# Designing a nanobody against a Bacillota helix-turn-helix domain

The target is a helix-turn-helix domain protein from Bacillota, possibly one domain of a longer chain. The site combines a short loop, the helix ends on either side of it, and one face of a later helix. Every structure and effect here is computed, and none has been confirmed by experiment.

Target sequence: MDYKAIGERIKQERNKMGLTQFQLAEKVDISPQYEGKIERGEKRFSFETFLNLSIALNTTLDYLAFGHRDSAKSPERLEMELLANKLSEGQISLLNDIIRAMLVHKNRD

Starting nanobody: QVQLQESGGGLVQAGGSLRLSCATSTHVSSLSAAAWFRQAPGKEREFVAVLRRADDSTDYANSVKNRFTISRDNAKNTVYLQMNSLKPEDTAVYYCAARRYPNPYNPLLGMDNWGQGTQVTVSS

This is the structural model for those sequences.
Amino acid sequence: MDYKAIGERIKQERNKMGLTQFQLAEKVDISPQYEGKIERGEKRFSFETFLNLSIALNTTLDYLAFGHRDSAKSPERLEMELLANKLSEGQISLLNDIIRAMLVHKNRD
Amino acid sequence: QVQLQESGGGLVQAGGSLRLSCATSTHVSSLSAAAWFRQAPGKEREFVAVLRRADDSTDYANSVKNRFTISRDNAKNTVYLQMNSLKPEDTAVYYCAARRYPNPYNPLLGMDNWGQGTQVTVSS
């Protein structure tokens, strides 16, 4: 877990909502000092706290944990998706078998 | 629904001590927050102390800092308020309160559950 990146996204989402650290901390039953440490990436918070923060900030655990992953897609990955959309279900099944074989080979050490 | 029952109130002389207890109908470790409030005659109910589960933090009203201590005993499902160096202005009905879950959708909702209160009277 990249706690520094997560903390920064929590801070950004809090600021978007116009909440102080105190106000966000009250929403999730933690101290303002603990919220500050979370935002600086200095605390390994519980899953319960993480979930409550996502709810309070009206966002998802996926976004807080990983950010906007779709914005980082390469042209090659976008083309792969377009090509896959042209395949029949039988061709998709074959493609999956090929991908699984590649993953087994990649992990050979 | 969490049921709360206070005990331990009474009459005490200034400078004395009392320990209030609040029995809970559920595991005290499952409460997101446990707190004490008090209400003196003719005044609004005021915050005294809070204990939070997520970070084990406590906070106190300025009027009671360094004199009062909130704590819990998970085995007995009980929340305590240790009151030391009592003053006549501490005279009030003391209420135990709890919230089972944070409510991030509705900010700053009060405590979800309240006890009936216990009277503390501090004589001069």

Numbering runs sequentially along each chain and follows no antibody scheme. The target's loop is D29, I30 and S31, and the later helix carries E48, N52, I55 and A56. Substitutions are always in the nanobody, and each design is built on and compared with the current lead, initially the starting sequence.

## Around the target's loop

The first design combines S57T in CDR2 with R99Y in CDR3. S57 only grazes target S31, while R99 forms a salt bridge with target D29. Predicted affinity is lower, and the variant has no reliable placement. Tyrosine cannot replace arginine's positive charge, a likely cost, though the threonine may also contribute.

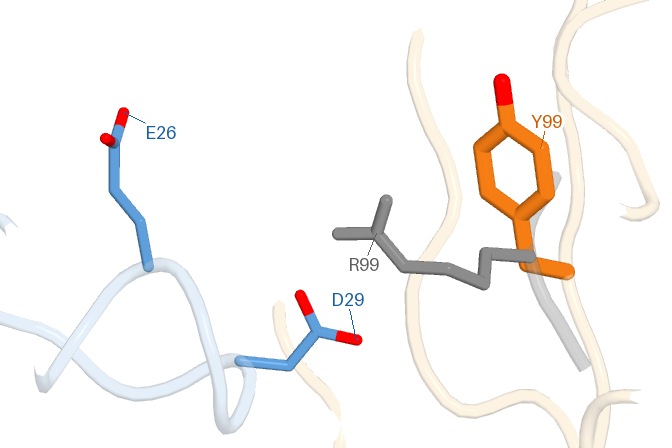
R99Y overlaid on the earlier pose near target E26 and D29, with the old side chain gray, the new one orange and target residues blue. Only one of the repeated predictions is pictured each time, with dashes for its possible hydrogen bonds; the text counts only contacts that most of the models share.

Next come R52F and S57N, both in CDR2. R52 lies against target D29 and I30, and S57 is at the fringe, by target S31. The calculation disfavors the pair and leaves the binding geometry uncertain. Phenylalanine might suit an isoleucine neighbor, but it is probably a poorer partner than arginine for an aspartate.

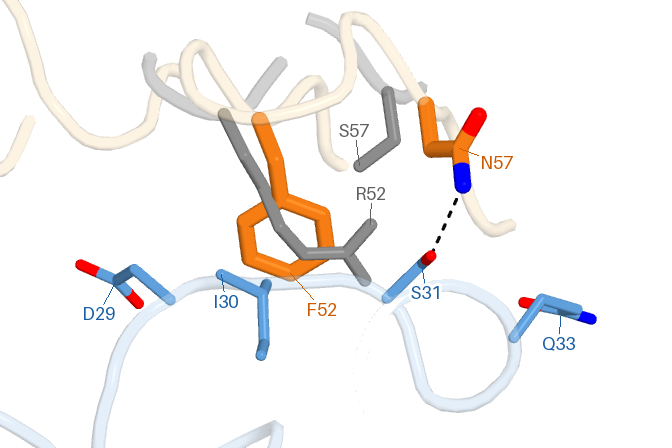
R52F and S57N with target D29, I30, S31 and Q33.

P102V changes a CDR3 proline that rests on target V28, D29 and N52. It is predicted to be harmless, with no gain either, so the current lead stays. Valine is also small and nonpolar and may fill the same space, although its pose is too uncertain to confirm that.

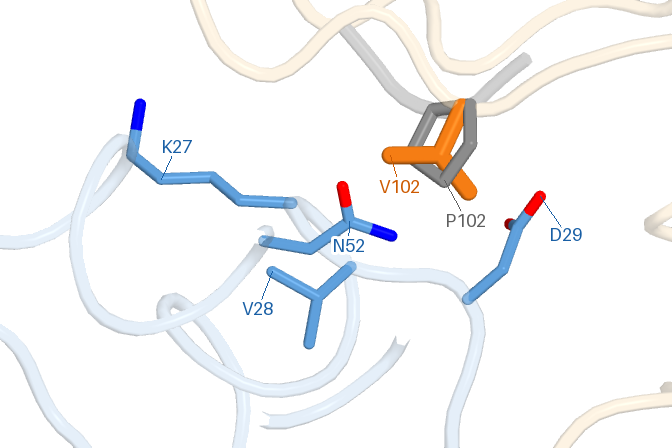
P102V among target K27, V28, D29 and N52.

A33R replaces a CDR1 alanine that just reaches target D29. Predicted affinity increases, and this design becomes the current lead. R33 forms salt bridges with target E26 and D29, lies against D29, and hydrogen bonds to the E26 backbone. A long, positive side chain can reach both acids, which probably outweighs the contacts that nanobody P104 and Y105 lose with target I55.

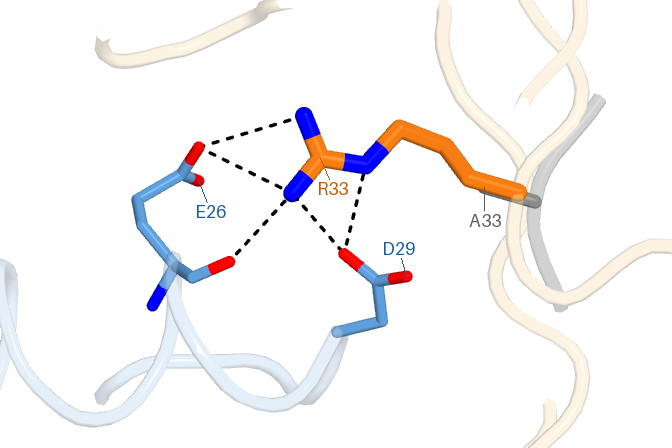
A33R beside target E26 and D29.

## Positions near E26, D29 and S31

P102D and L108F are tried together in CDR3. P102 still sits on target V28, D29 and N52, and L108 leans on target E26. Predicted affinity is much lower, with no dependable pose. An aspartate at 102 would put negative charge beside target D29, which could repel it, but the bulkier ring at 108 may share the blame.

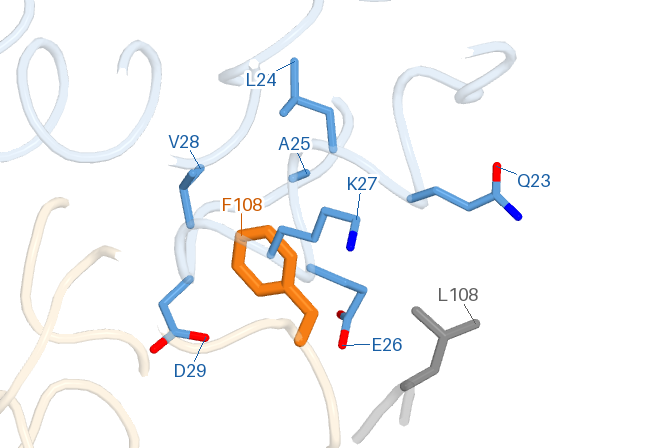
L108F overlaid on the earlier pose, with target residues Q23 through D29.

Another design pairs R33F with L108I, changing the arginine that bridges target E26 and D29 and the leucine that touches E26. The combination is predicted to be very harmful, and the nanobody cannot be placed with confidence. Phenylalanine offers neither charge nor hydrogen bonds, so losing R33 seems a likelier cause than exchanging leucine for its isomer.

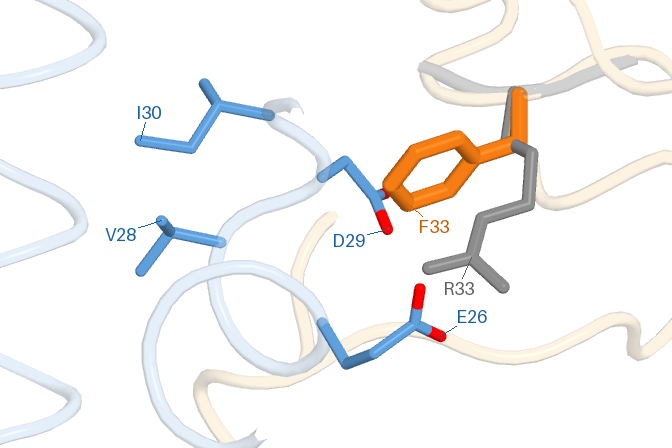
R33F overlaid on the earlier pose near target E26, V28, D29 and I30.

S32M and D55Y alter residues on either side of the target's loop. Nanobody S32 touches and hydrogen bonds to target D29. Nanobody D55 hydrogen bonds to both the side chain and backbone of target S31, while resting against I30 and Y34. The calculation strongly disfavors this design and settles on no trustworthy arrangement. Both replacements are larger and greasier, and probably cannot reproduce those short polar contacts.

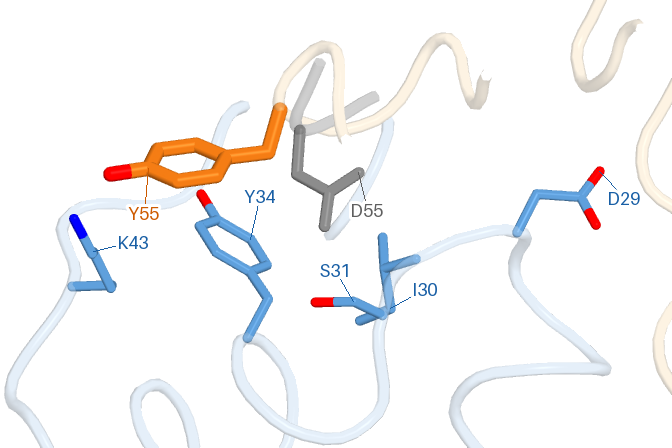
D55Y overlaid on the earlier pose near target D29, I30, S31, Y34 and K43.

R99M comes alone. In the current lead, R99 has its salt bridge to target D29 and also a hydrogen bond to the target E26 backbone. Predicted affinity decreases sharply, and the pose becomes uncertain. Methionine keeps much of arginine's length and flexibility, so the missing piece is most likely the charged, hydrogen-bonding tip. That also fits the earlier result with tyrosine.

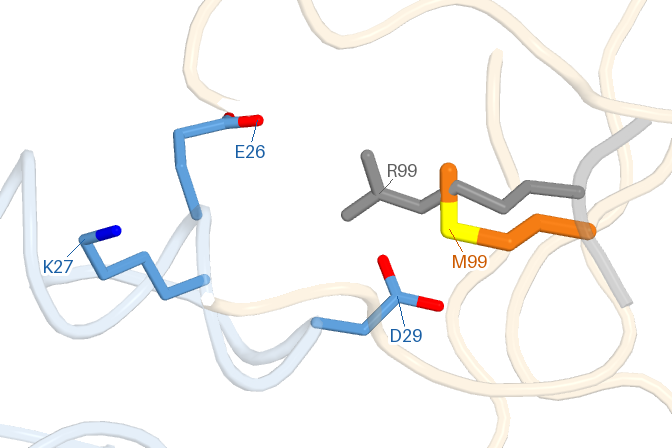
R99M with target E26, K27 and D29.

## CDR3 and the neighboring loops

P104A is combined with M111K. P104 touches target K27 and A56 and makes a hydrogen bond to K27 through its backbone, while M111 has no consistent target contact. Predicted affinity is much higher, and both substitutions pass into the current lead.

A104 keeps the contacts with target K27 and A56, and both A104 and nanobody N103 now form backbone-to-backbone hydrogen bonds with K27. Alanine has the backbone NH that proline lacks and is less constrained, which may let the loop settle against the target. K111 makes no lasting contact, but its contribution cannot be separated. The gain comes even though R33 loses its salt bridge to target D29 and its bond to the E26 backbone, and L108 leaves E26.

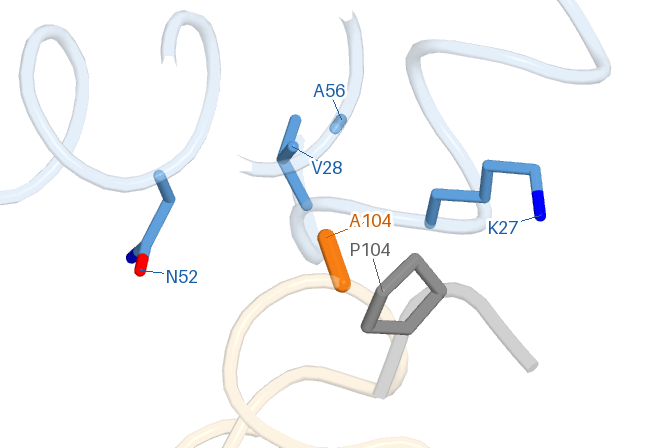
P104A near target K27, V28, N52 and A56.

R33N and P102Q follow. R33 now has a salt bridge with target E26 and lies against D29, and P102 covers target V28, D29 and N52. Together they are predicted to be very harmful, and no convincing pose emerges. Asparagine is short and neutral, while glutamine brings a flexible polar group to a spot held by a compact nonpolar ring. Either could account for the drop.

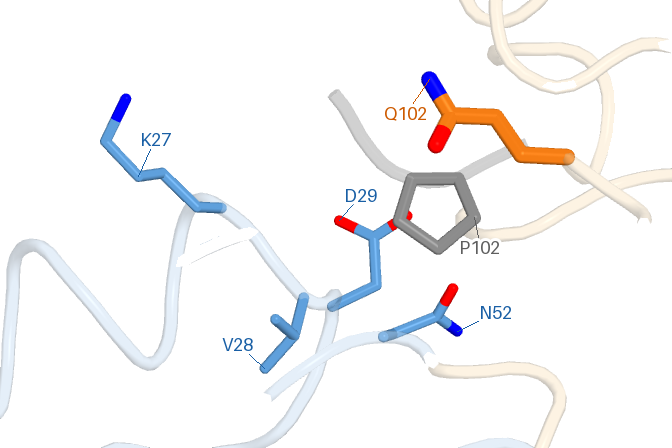
P102Q overlaid on the earlier pose near target K27, V28, D29 and N52.

D55L changes only the CDR2 aspartate that hydrogen bonds to target S31 and touches I30 and Y34. Predicted affinity is far lower, with the placement left in doubt. Leucine has a similar branched shape but cannot accept hydrogen bonds. Despite the hydrophobic neighbors, this position appears to depend on its polar grip on target S31.

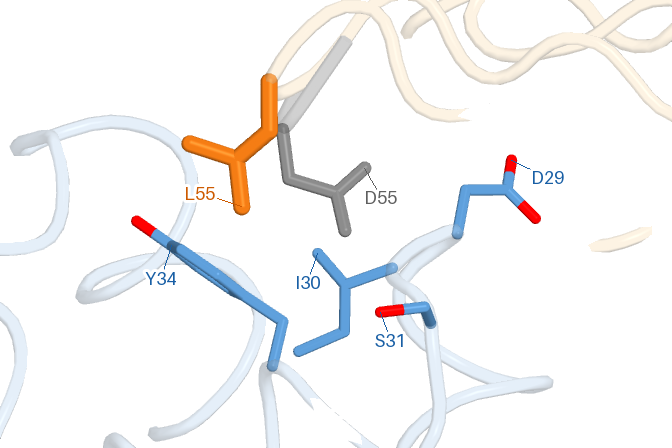
D55L with target D29, I30, S31 and Y34.

The next design carries R100L and A104V. R100 has no regular contact with the target, whereas A104 bonds to the target K27 backbone and touches K27 and A56. This pair is strongly disfavored by the calculation. Neither L100 nor V104 holds a stable contact, and R33 regaining its salt bridge with target D29 does not compensate. Valine has a backbone NH too, so its branched side chain may be too bulky here. R100 could also help shape the loop.

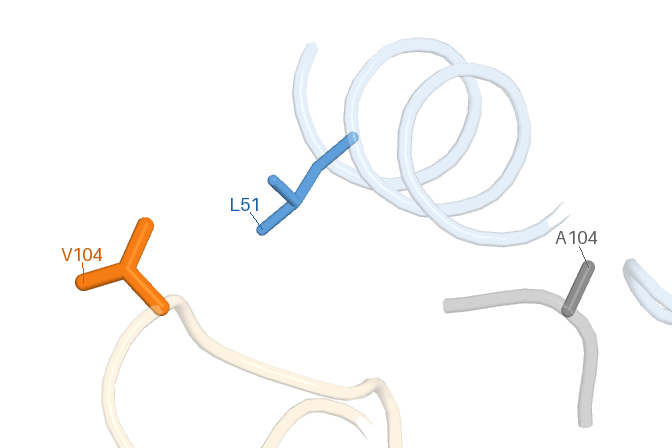
A104V and target L51, with the earlier binder overlaid on the new pose.

R33Y is paired with Y105M. R33 holds target E26 by a salt bridge and touches D29, while Y105 only brushes target N52 and I55. Predicted affinity decreases steeply, and the model offers no firm placement. Tyrosine can donate a hydrogen bond but has no positive charge for these acids, though an effect of Y105M remains possible.

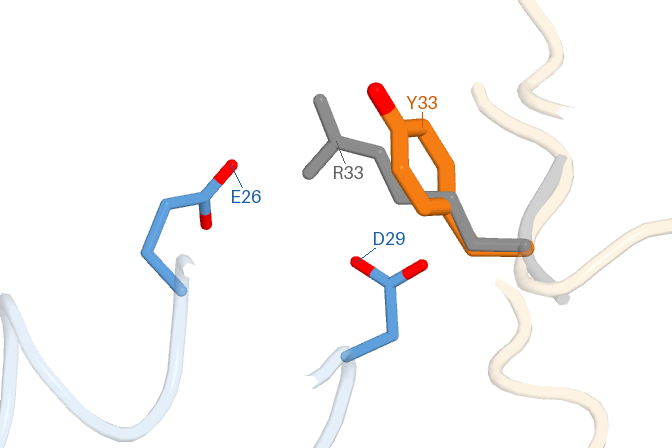
R33Y overlaid on the earlier pose beside target E26 and D29.

N103I and L108E both fall in CDR3. N103 contacts target K27 backbone to backbone, and L108 no longer touches the target consistently. The calculation favors the pair, which joins the current lead. I103 keeps the same backbone bond, as a different side chain can, and E108 finds no steady partner. The contacts do not explain the gain or show which substitution provides it.

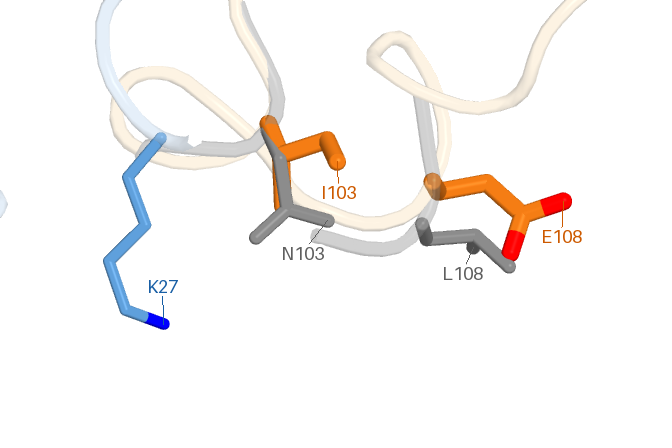
N103I and L108E with target K27.

## CDR2 and CDR1 contacts

R53Y and D55T change two polar contacts in CDR2: the R53 salt bridge with target E48, and the D55 hydrogen bonds to target S31, alongside I30 and Y34. Predicted affinity is much lower, and the pose is unreliable. Tyrosine gives up the ion pair, and threonine, though polar, probably cannot match a carboxylate's reach and two accepting oxygens.

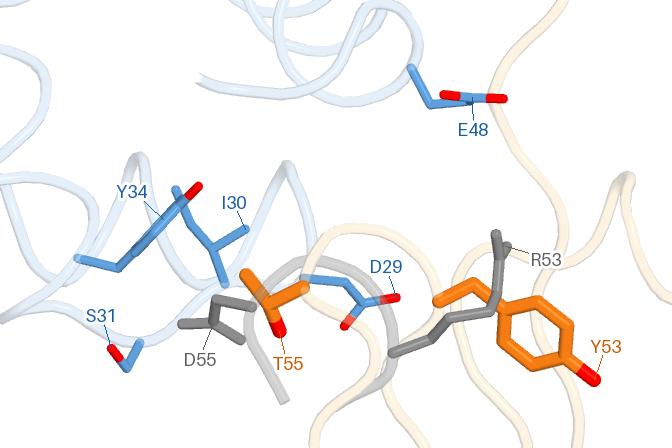
R53Y and D55T with target D29, I30, S31, Y34 and E48.

R33F returns, this time with D59Y. R33 contacts target E26 and D29 as before, and nanobody D59 skims target S31 and P32. The design is predicted to be very harmful and yields no well-defined complex. D59Y may contribute, but every replacement of R33 has come with a large drop, which points to the lost charge.

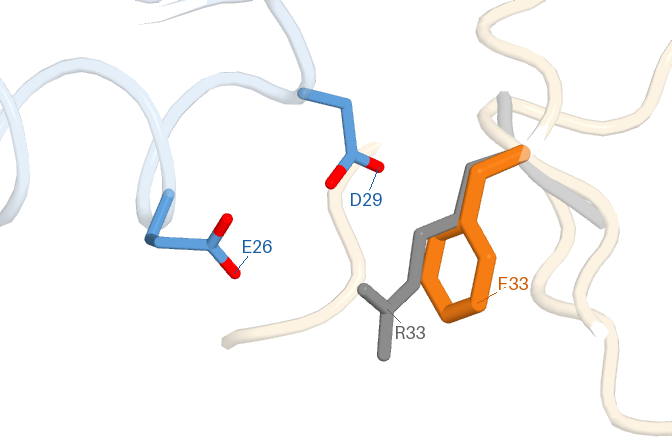
R33F overlaid on the earlier pose with target E26 and D29.

## What this target wants from a binder

The best design overall carries A33R, N103I, P104A, L108E and M111K. Its predicted affinity is much higher than that of the starting nanobody, and its modelled interface is moderately confident.

Final nanobody: QVQLQESGGGLVQAGGSLRLSCATSTHVSSLSRAAWFRQAPGKEREFVAVLRRADDSTDYANSVKNRFTISRDNAKNTVYLQMNSLKPEDTAVYYCAARRYPIAYNPELGKDNWGQGTQVTVSS

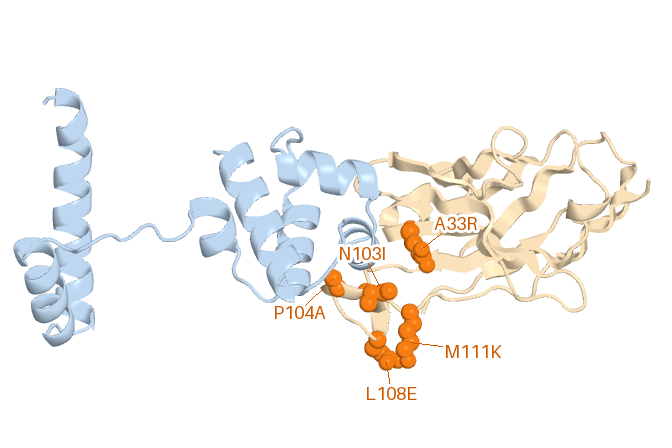
The final complex, with the target pale blue, the nanobody pale orange and the side chains that differ from the start as orange spheres.

The predictions favor positive charge facing the target's acids: nanobody R33 at E26 and R99 at D29, each supported by a single substitution. R53 at target E48 and R52 along the target's loop also look worth keeping, although they were changed only in pairs. That loop suits short hydrogen-bonding side chains as well, above all nanobody D55 at target S31, and probably S32 at target D29.

In CDR3, the calculations favor a compact nonpolar residue at 102, either proline or valine, and backbone hydrogen bonds from 103 and 104 to target K27. Alanine at 104 appears to provide both a free NH and a small enough side chain. I103, E108 and K111 belong to favored pairs, but their individual value is unknown.

The predictions argue against neutral replacements for R33 or R99 and against hydrophobic ones for D55. More tentatively, they also discourage polar or acidic side chains at 102 and extra bulk at 104.